A tryptophan, flanked by a run of phenylalanines along one helix, marks this site on 2-amino-4-hydroxy-6-hydroxymethyldihydropteridine diphosphokinase, a folate-pathway enzyme from Coriobacteriales. The structures and changes in binding described here are all computed, and none has been confirmed by measurement.

The target sequence: MRVHDVAGFTQFLNGFWAIARPQPRRAFVALGSNMGKRLDNIRAAKNLIAEIPMTCVSNCSRIYESEPAYEKRQEPFANAVIEIKTELAPLILLDQLLEVENKLGRNRTKSARPNGPRVIDCDLIWMDGEVHGGERLRLPHPNLGERDFVLVPLEDLMHDPARFFRYEGVDVKEPEDRYGHVVGELGSL

The starting design, a 63-residue minibinder: MKKRIYEERIPKYFKDSMLYAAKEFGFYLDDDGDYVLETDDFEVIISPVDDGSGDYLFVAYEL

A model of the two together, with the target as the first chain:
Amino acid sequence: MRVHDVAGFTQFLNGFWAIARPQPRRAFVALGSNMGKRLDNIRAAKNLIAEIPMTCVSNCSRIYESEPAYEKRQEPFANAVIEIKTELAPLILLDQLLEVENKLGRNRTKSARPNGPRVIDCDLIWMDGEVHGGERLRLPHPNLGERDFVLVPLEDLMHDPARFFRYEGVDVKEPEDRYGHVVGELGSL
Amino acid sequence: MKKRIYEERIPKYFKDSMLYAAKEFGFYLDDDGDYVLETDDFEVIISPVDDGSGDYLFVAYEL
């Protein structure tokens, strides 16, 4: 789609989109850890995310403890959600989040237990104005509506996240039908 | 002969800011419900997408 210049069109287009798509855009990133010093891992991840170019952390949830969601034979998780504002495209942001995980030592070798233990997980769960259904990126995150350990921290960041995400097309489960139940609060980010 | 030079789908989430931008840039609403901007060198048409999404399609033509 890149068009070589018709007189004034590129300048018009840039001005139009600056108003029609206000930047930077709001996004939510879910953080989780159940290996090592869980709270330190969560806080380190938030600090590294704040260093991503053209991105800032604008708000943070409390840190919660949750039961393992799918593979039950592992240690409890510490979970939080952060709000960021970013000018990055979604796939570029995804690559930056994967790099944060790598810096903190996440082992990505294939295991027999998906959703197993991890030093840190940084999941992009929603980005303002973005709907994606590709192999690398799905927004809103397809499992968002069943994850108590995401929906509970989101209540620190926004009014009525269940209602909001239902409007976004997410099948938000009632609390008793969710996975990864939050069992307590561990502290602040 | 009009040549299509740009096309982009506008998700419904941006409707209010898109309409505000259209007003600021001097688009007019035609009888078909399309927002139109005509300049000496290009024309832009913003139309509702007819698939129930609530999205708009932004299309530009070289004049």

The binder lays its sheet and first helix against the target's Phe9, Phe12, Leu13, Phe16 and Trp17. Each step mutates the reference, meaning the best design so far, and is compared with it.

The first step, Ser17Trp in the binder's helix, has a neutral predicted effect on binding. The serine touches target Ala20 and hydrogen-bonds to its backbone. The tryptophan gives up that bond but reaches beyond Ala20 to Pro22, Ala89 and Pro90. Perhaps gain and loss cancel, and the starting design remains the reference.

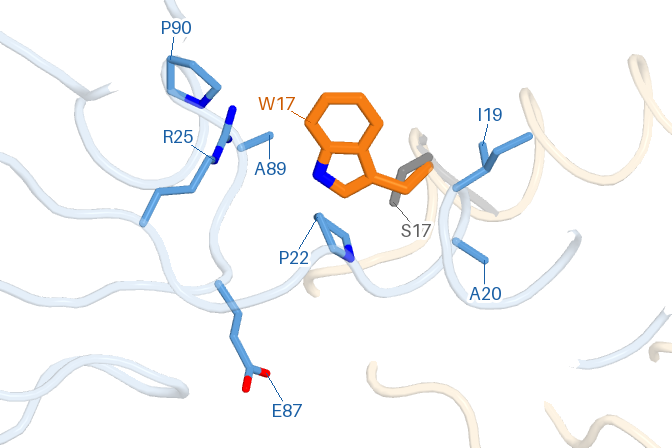
Ser17Trp near target Ala20, Pro22, Ala89 and Pro90, with the old side chain gray, the new one orange and target residues blue. In every panel, a dashed line is a polar contact in that particular model; the discussion ignores those that don't recur across predictions.

The binder bearing Asp41Asn is predicted to engage the target about as tightly as the reference does. This loop residue trades a contact with target Ala7 for a hydrogen bond to the backbone of Val3. The charge seems to matter little here, and the aspartate stays.

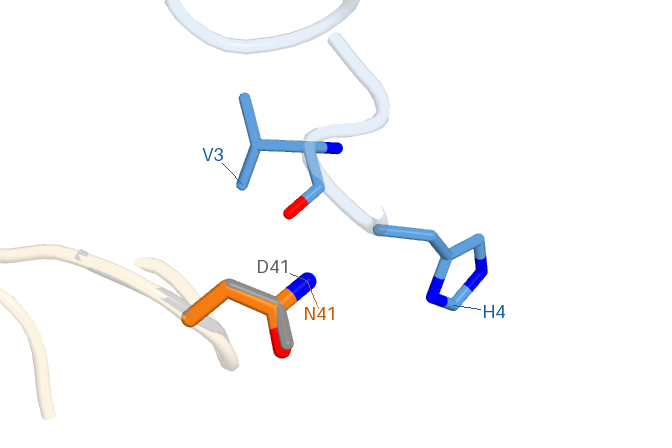
Asp41Asn beside target Val3 and His4.

After Ala22His/Leu37Gly, the modelled interface is plausibly less stable, and the pair is dropped. In the reference, helix residue Ala22 only grazes target Phe16, while Leu37 in the third strand rests on Phe12. The variant cannot be placed reliably. Glycine removes a hydrophobic contact and generally weakens strands, but histidine could also be crowding the helix.

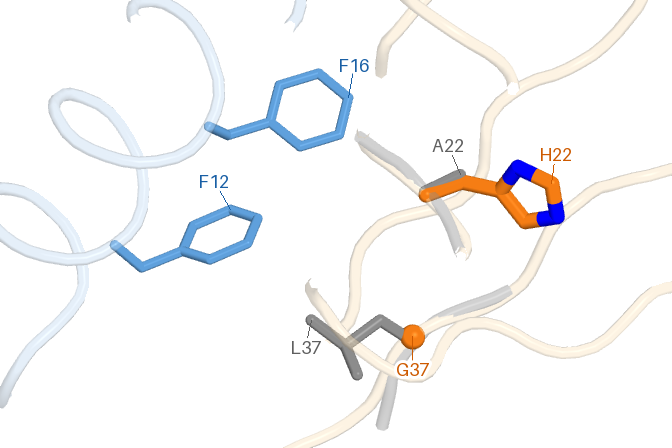
Ala22His/Leu37Gly with target Phe12 and Phe16.

The predicted effect of Glu8Trp, in the first strand, is favorable. The glutamate lies against target Trp17 and forms a salt bridge with Arg21. The indole instead settles among Leu13, Phe16, Trp17 and His132, with hydrogen bonds to Glu130 and His132. The binder shifts: its Ile10 and Phe58 leave Trp17, its Tyr6 moves its hydrogen bond from Trp17 to His132, and its Glu7 pairs backbone to backbone with target Gly133. Burying a large ring and pairing with a target strand apparently outweigh the salt bridge. This becomes the reference.

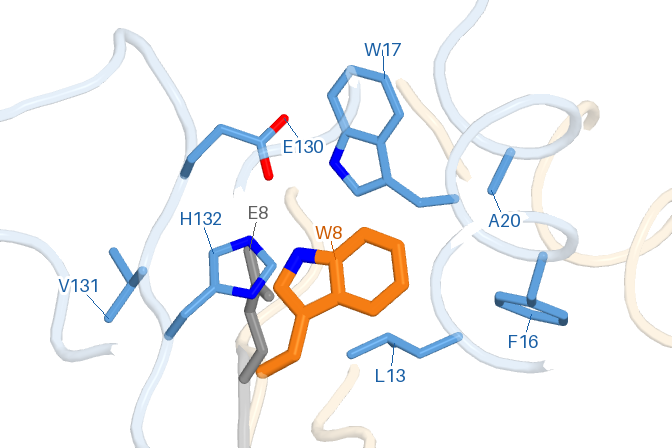
Glu8Trp among target Leu13, Phe16, Trp17, Glu130 and His132.

With Phe25Arg/Phe42Tyr, the binder is expected to hold the target far less tightly than the reference does. Phe25, on the binder's helix, covers target Phe12, Gly15 and Phe16, and Phe42, in the fourth strand, covers Gly8, Phe9 and Phe12. No dependable pose emerges for the variant. Both mutations bring polar groups to a greasy surface, so either could be responsible, and neither is kept.

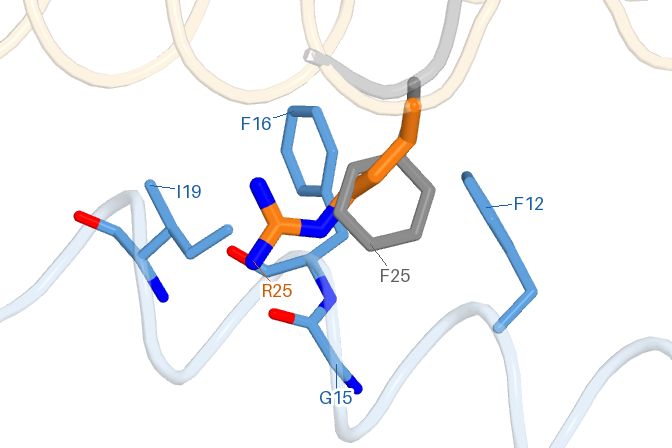
Phe25Arg facing target Phe12, Gly15, Phe16 and Ile19.

The computed interface after Phe14Met/Ser17Ala is plausibly more stable. At helix position 14, phenylalanine lies against target Arg21 and Arg25, whereas methionine lies against Ala20 and Arg21. The binder's Ala17 still touches Ala20, without the serine's hydrogen bond. A flexible chain may fit this edge better, and alanine favors a helix, but their contributions cannot be separated. Both are carried forward.

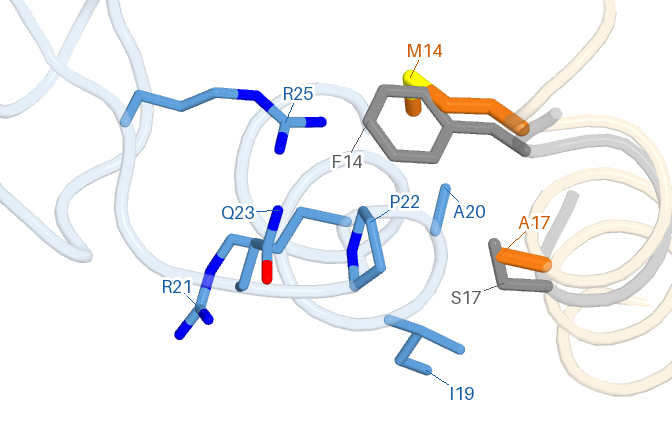
Phe14Met/Ser17Ala near target Ala20, Arg21 and Arg25.

Met18Phe/Phe25His has a strongly detrimental predicted effect and is set aside. The binder's Met18 only brushes target Phe16 and Ala20, while its Phe25 now spans Phe12, Gly15, Phe16 and Ile19. The variant's placement is uncertain. A polar imidazole seems a poor match for that patch, although the added bulk at position 18 may contribute.

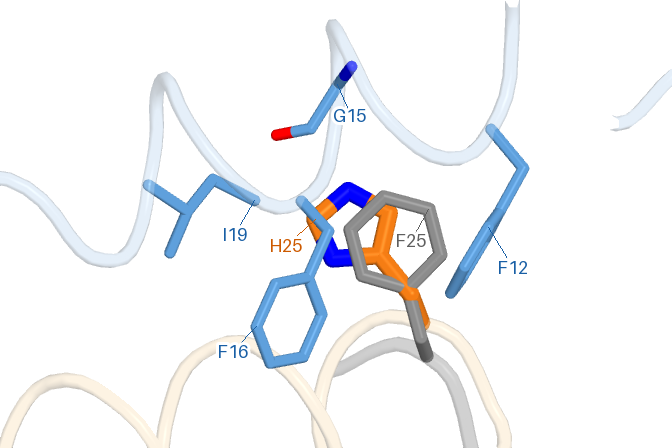
Phe25His facing target Phe12, Gly15, Phe16 and Ile19.

The binder carrying Phe42Ile alone is predicted to grip the target much less tightly than the reference does. The ring covers target Val6, Gly8, Phe9 and Phe12, whereas isoleucine reaches only Val3. The binder's Ile5 and Glu62 also lose Val6, and new contacts with target Met1 and His4 do not compensate. Hydrophobicity alone seems insufficient, probably because a flat ring fits against glycine and the aromatics better than a branched chain does. Phe42 stays.

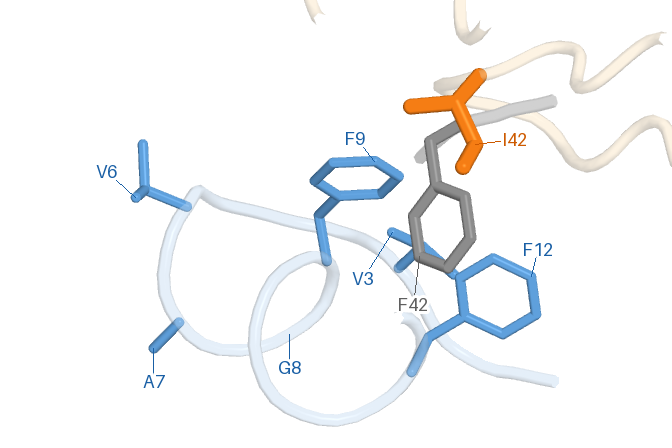
Phe42Ile near target Val3, Val6, Gly8, Phe9 and Phe12.

Following Tyr13Asn/Glu62Met, the modelled interface is plausibly far less stable, so the reference stands. Helix residue Tyr13 makes only glancing contact with target Arg25 and Gly129, and Glu62 in the last strand touches Val6. The variant has no well-defined pose, and such modest contacts do not explain so large a loss.

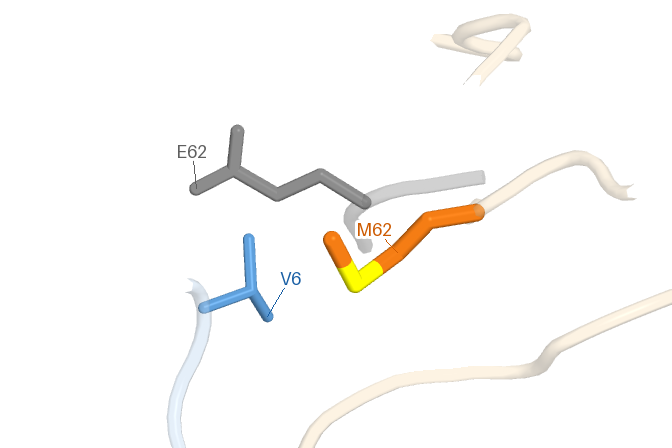
Glu62Met beside target Val6.

The computed effect of Trp8Glu/Ala17Ser, which restores two starting residues, is strongly detrimental. The pose shifts, the glutamate regains its salt bridge to target Arg21, and the serine regains its hydrogen bond to Ala20. Position 8 loses Leu13, Phe16 and His132, and the binder's Tyr6 swings from His132 back to Trp17. This agrees with the earlier gain from the tryptophan alone, though the serine may share in the loss. The reversal is discarded.

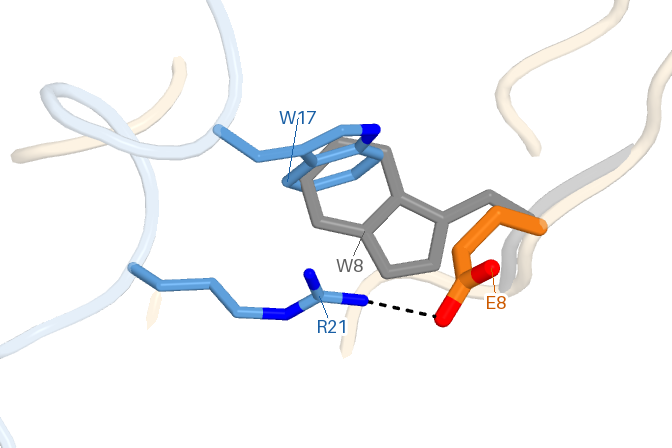
Trp8Glu with target Trp17 and Arg21.

The binder bearing Glu7Pro/Phe25Ile is predicted to engage the target far less tightly than the reference does, and it is not kept. Its position on the target is unresolved. Proline lacks an amide hydrogen and distorts strands, so it could break the backbone pairing of Glu7 with target Gly133. Isoleucine, branched close to the backbone, may also cover the patch from Phe12 to Ile19 poorly.

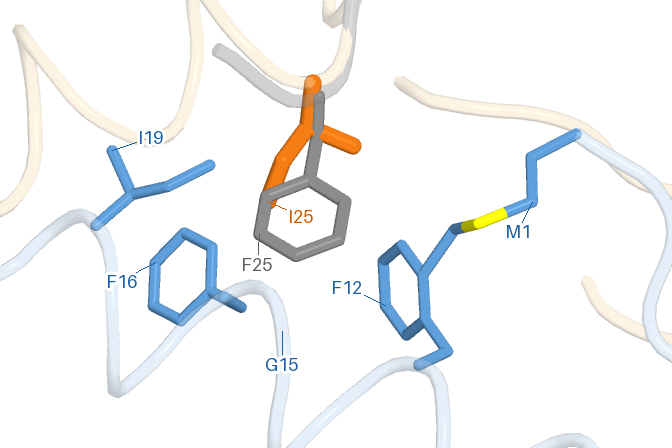
Phe25Ile near target Phe12, Gly15, Phe16 and Ile19.

The predicted interface after Tyr13Glu/Val44Gly is plausibly much less stable. Position 13 loses its light touch on target Arg25 and Gly129, and position 44, in the fourth strand, loses Phe12. The binder's Phe42 also comes off Gly8, and its Phe58 off Leu13 and Phe16. That spreading loss suggests glycine loosens the sheet, but the glutamate's part is unknown. Neither is retained.

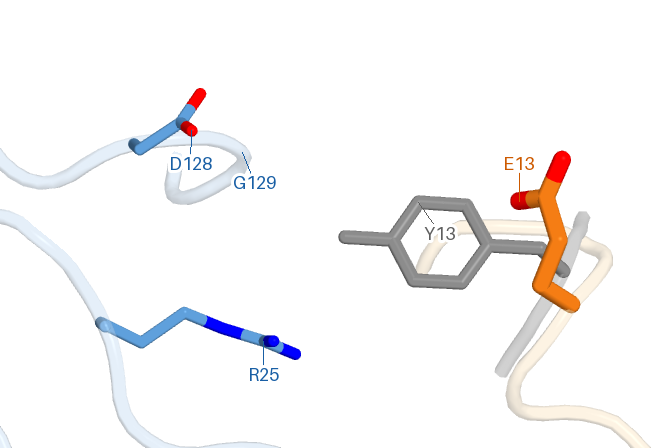
Tyr13Glu near target Arg25, Asp128 and Gly129.

The effect of Trp8Leu/Phe25Leu on binding is computed to be severely detrimental, and the reference is unchanged. No trustworthy pose is found. Leucine at position 8 cannot hydrogen-bond to target His132 and offers less surface to Leu13, Phe16 and Trp17. At position 25 it may fall short of spanning Phe12 to Ile19. Either could account for the result.

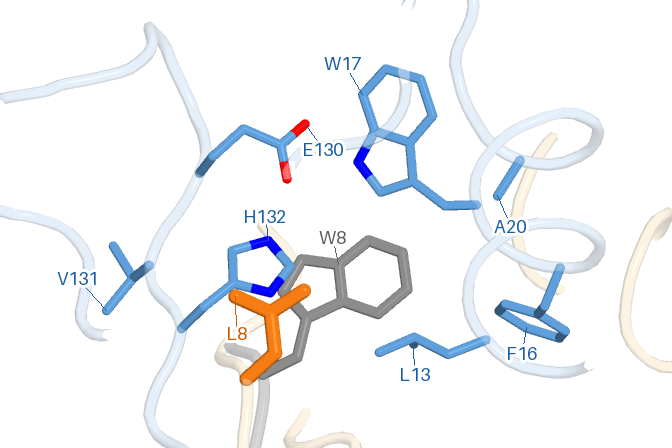
Trp8Leu among target Leu13, Phe16, Trp17 and His132.

With Phe25Met/Val49Ala, the binder is expected to engage the target more tightly than the reference does. Methionine keeps the ring's contacts with target Phe12, Gly15, Phe16 and Ile19, while loop position 49 has no lasting contact before or after. Elsewhere, the binder's Tyr6 exchanges Gly133 and Gly134 for Leu91, and its Phe58 leaves Phe12. A long, unbranched, nonpolar chain may mold well to this patch, though an indirect effect of the alanine cannot be excluded. Both enter the reference.

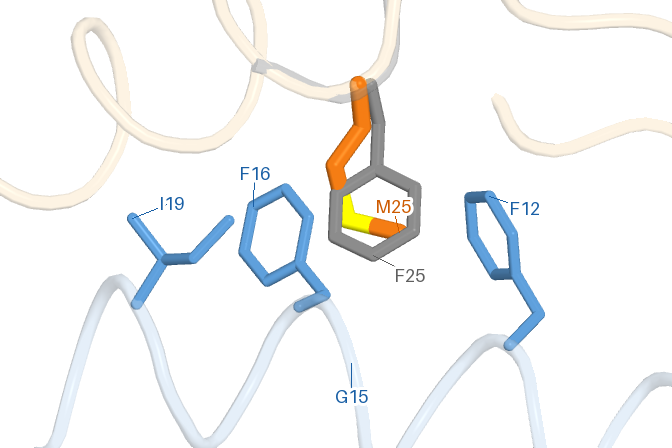
Phe25Met against target Phe12, Gly15, Phe16 and Ile19.

After Met18Phe/Tyr20Leu, both in the helix, the modelled interface is plausibly less stable. Phe18 sits more firmly on target Phe16 than the methionine does, but Leu20 scarcely reaches Ile19, which the tyrosine covers. The binder's Tyr13 also loses a hydrogen bond to Arg21, and its Tyr6 slips from Leu91 to Gly134. These losses seem to outweigh the added packing, and the pair is dropped.

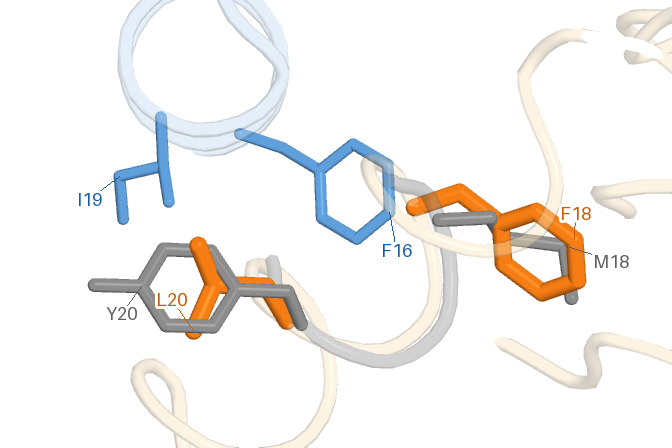
Met18Phe/Tyr20Leu with target Phe16 and Ile19.

Phe42Ile/Val59Ile has a strongly detrimental predicted effect and is also left behind. Val59, in the last strand, makes no persistent contact with the target, and the variant cannot be docked with any certainty. Since Phe42Ile is costly on its own, losing the ring over Val6, Gly8, Phe9 and Phe12 is the likely cause.

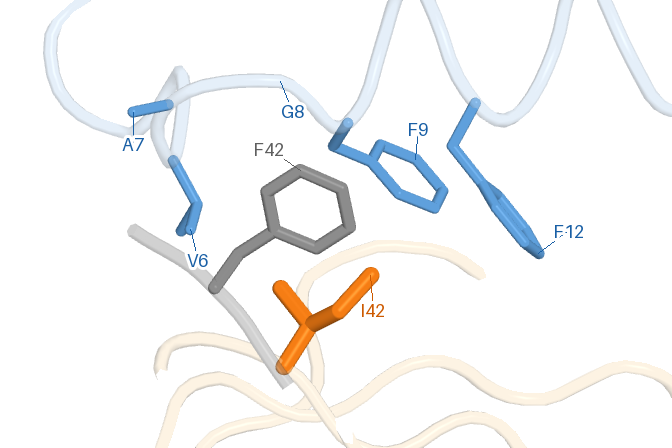
Phe42Ile beside target Val6, Gly8, Phe9 and Phe12.

The best design therefore carries Glu8Trp/Phe14Met/Ser17Ala/Phe25Met/Val49Ala. It is predicted to bind far better than the starting design, and its interface is modelled with confidence.

The final sequence: MKKRIYEWRIPKYMKDAMLYAAKEMGFYLDDDGDYVLETDDFEVIISPADDGSGDYLFVAYEL

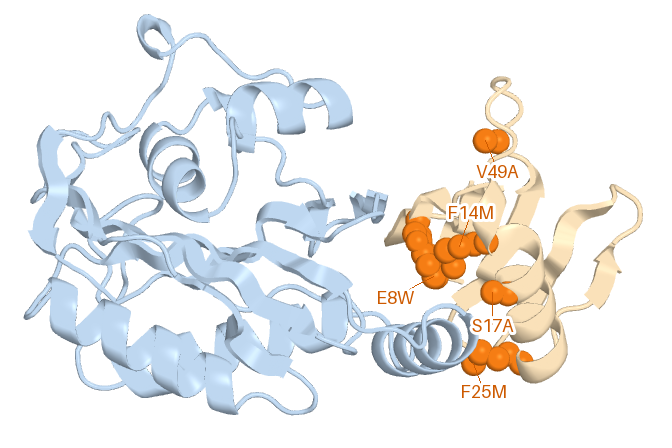
The final complex, with the target pale blue, the binder pale orange and the side chains that differ from the start as orange spheres.

For this target, the predictions favor a broad hydrophobic face over its helix, edged by backbone pairing with its strand, here from binder Glu7 and Arg9 to target Gly133 and Val131. The clearest preferences are tryptophan at binder position 8, reaching from Leu13, Phe16 and Trp17 to hydrogen-bond with His132, and phenylalanine at position 42, over Gly8, Phe9 and Phe12. On evidence from paired mutations, position 25 suits methionine or phenylalanine across Phe12 to Ile19, methionine at 14 with alanine at 17 suits the edge at Ala20, and the tyrosines at 13 and 20 are worth keeping.

The predictions argue against isoleucine at 42 and against giving up the tryptophan at 8 for a salt bridge. More tentatively, they disfavor polar or branched aliphatic side chains at 25, glycine in place of Leu37 or Val44 over target Phe12, and proline in the pairing strand.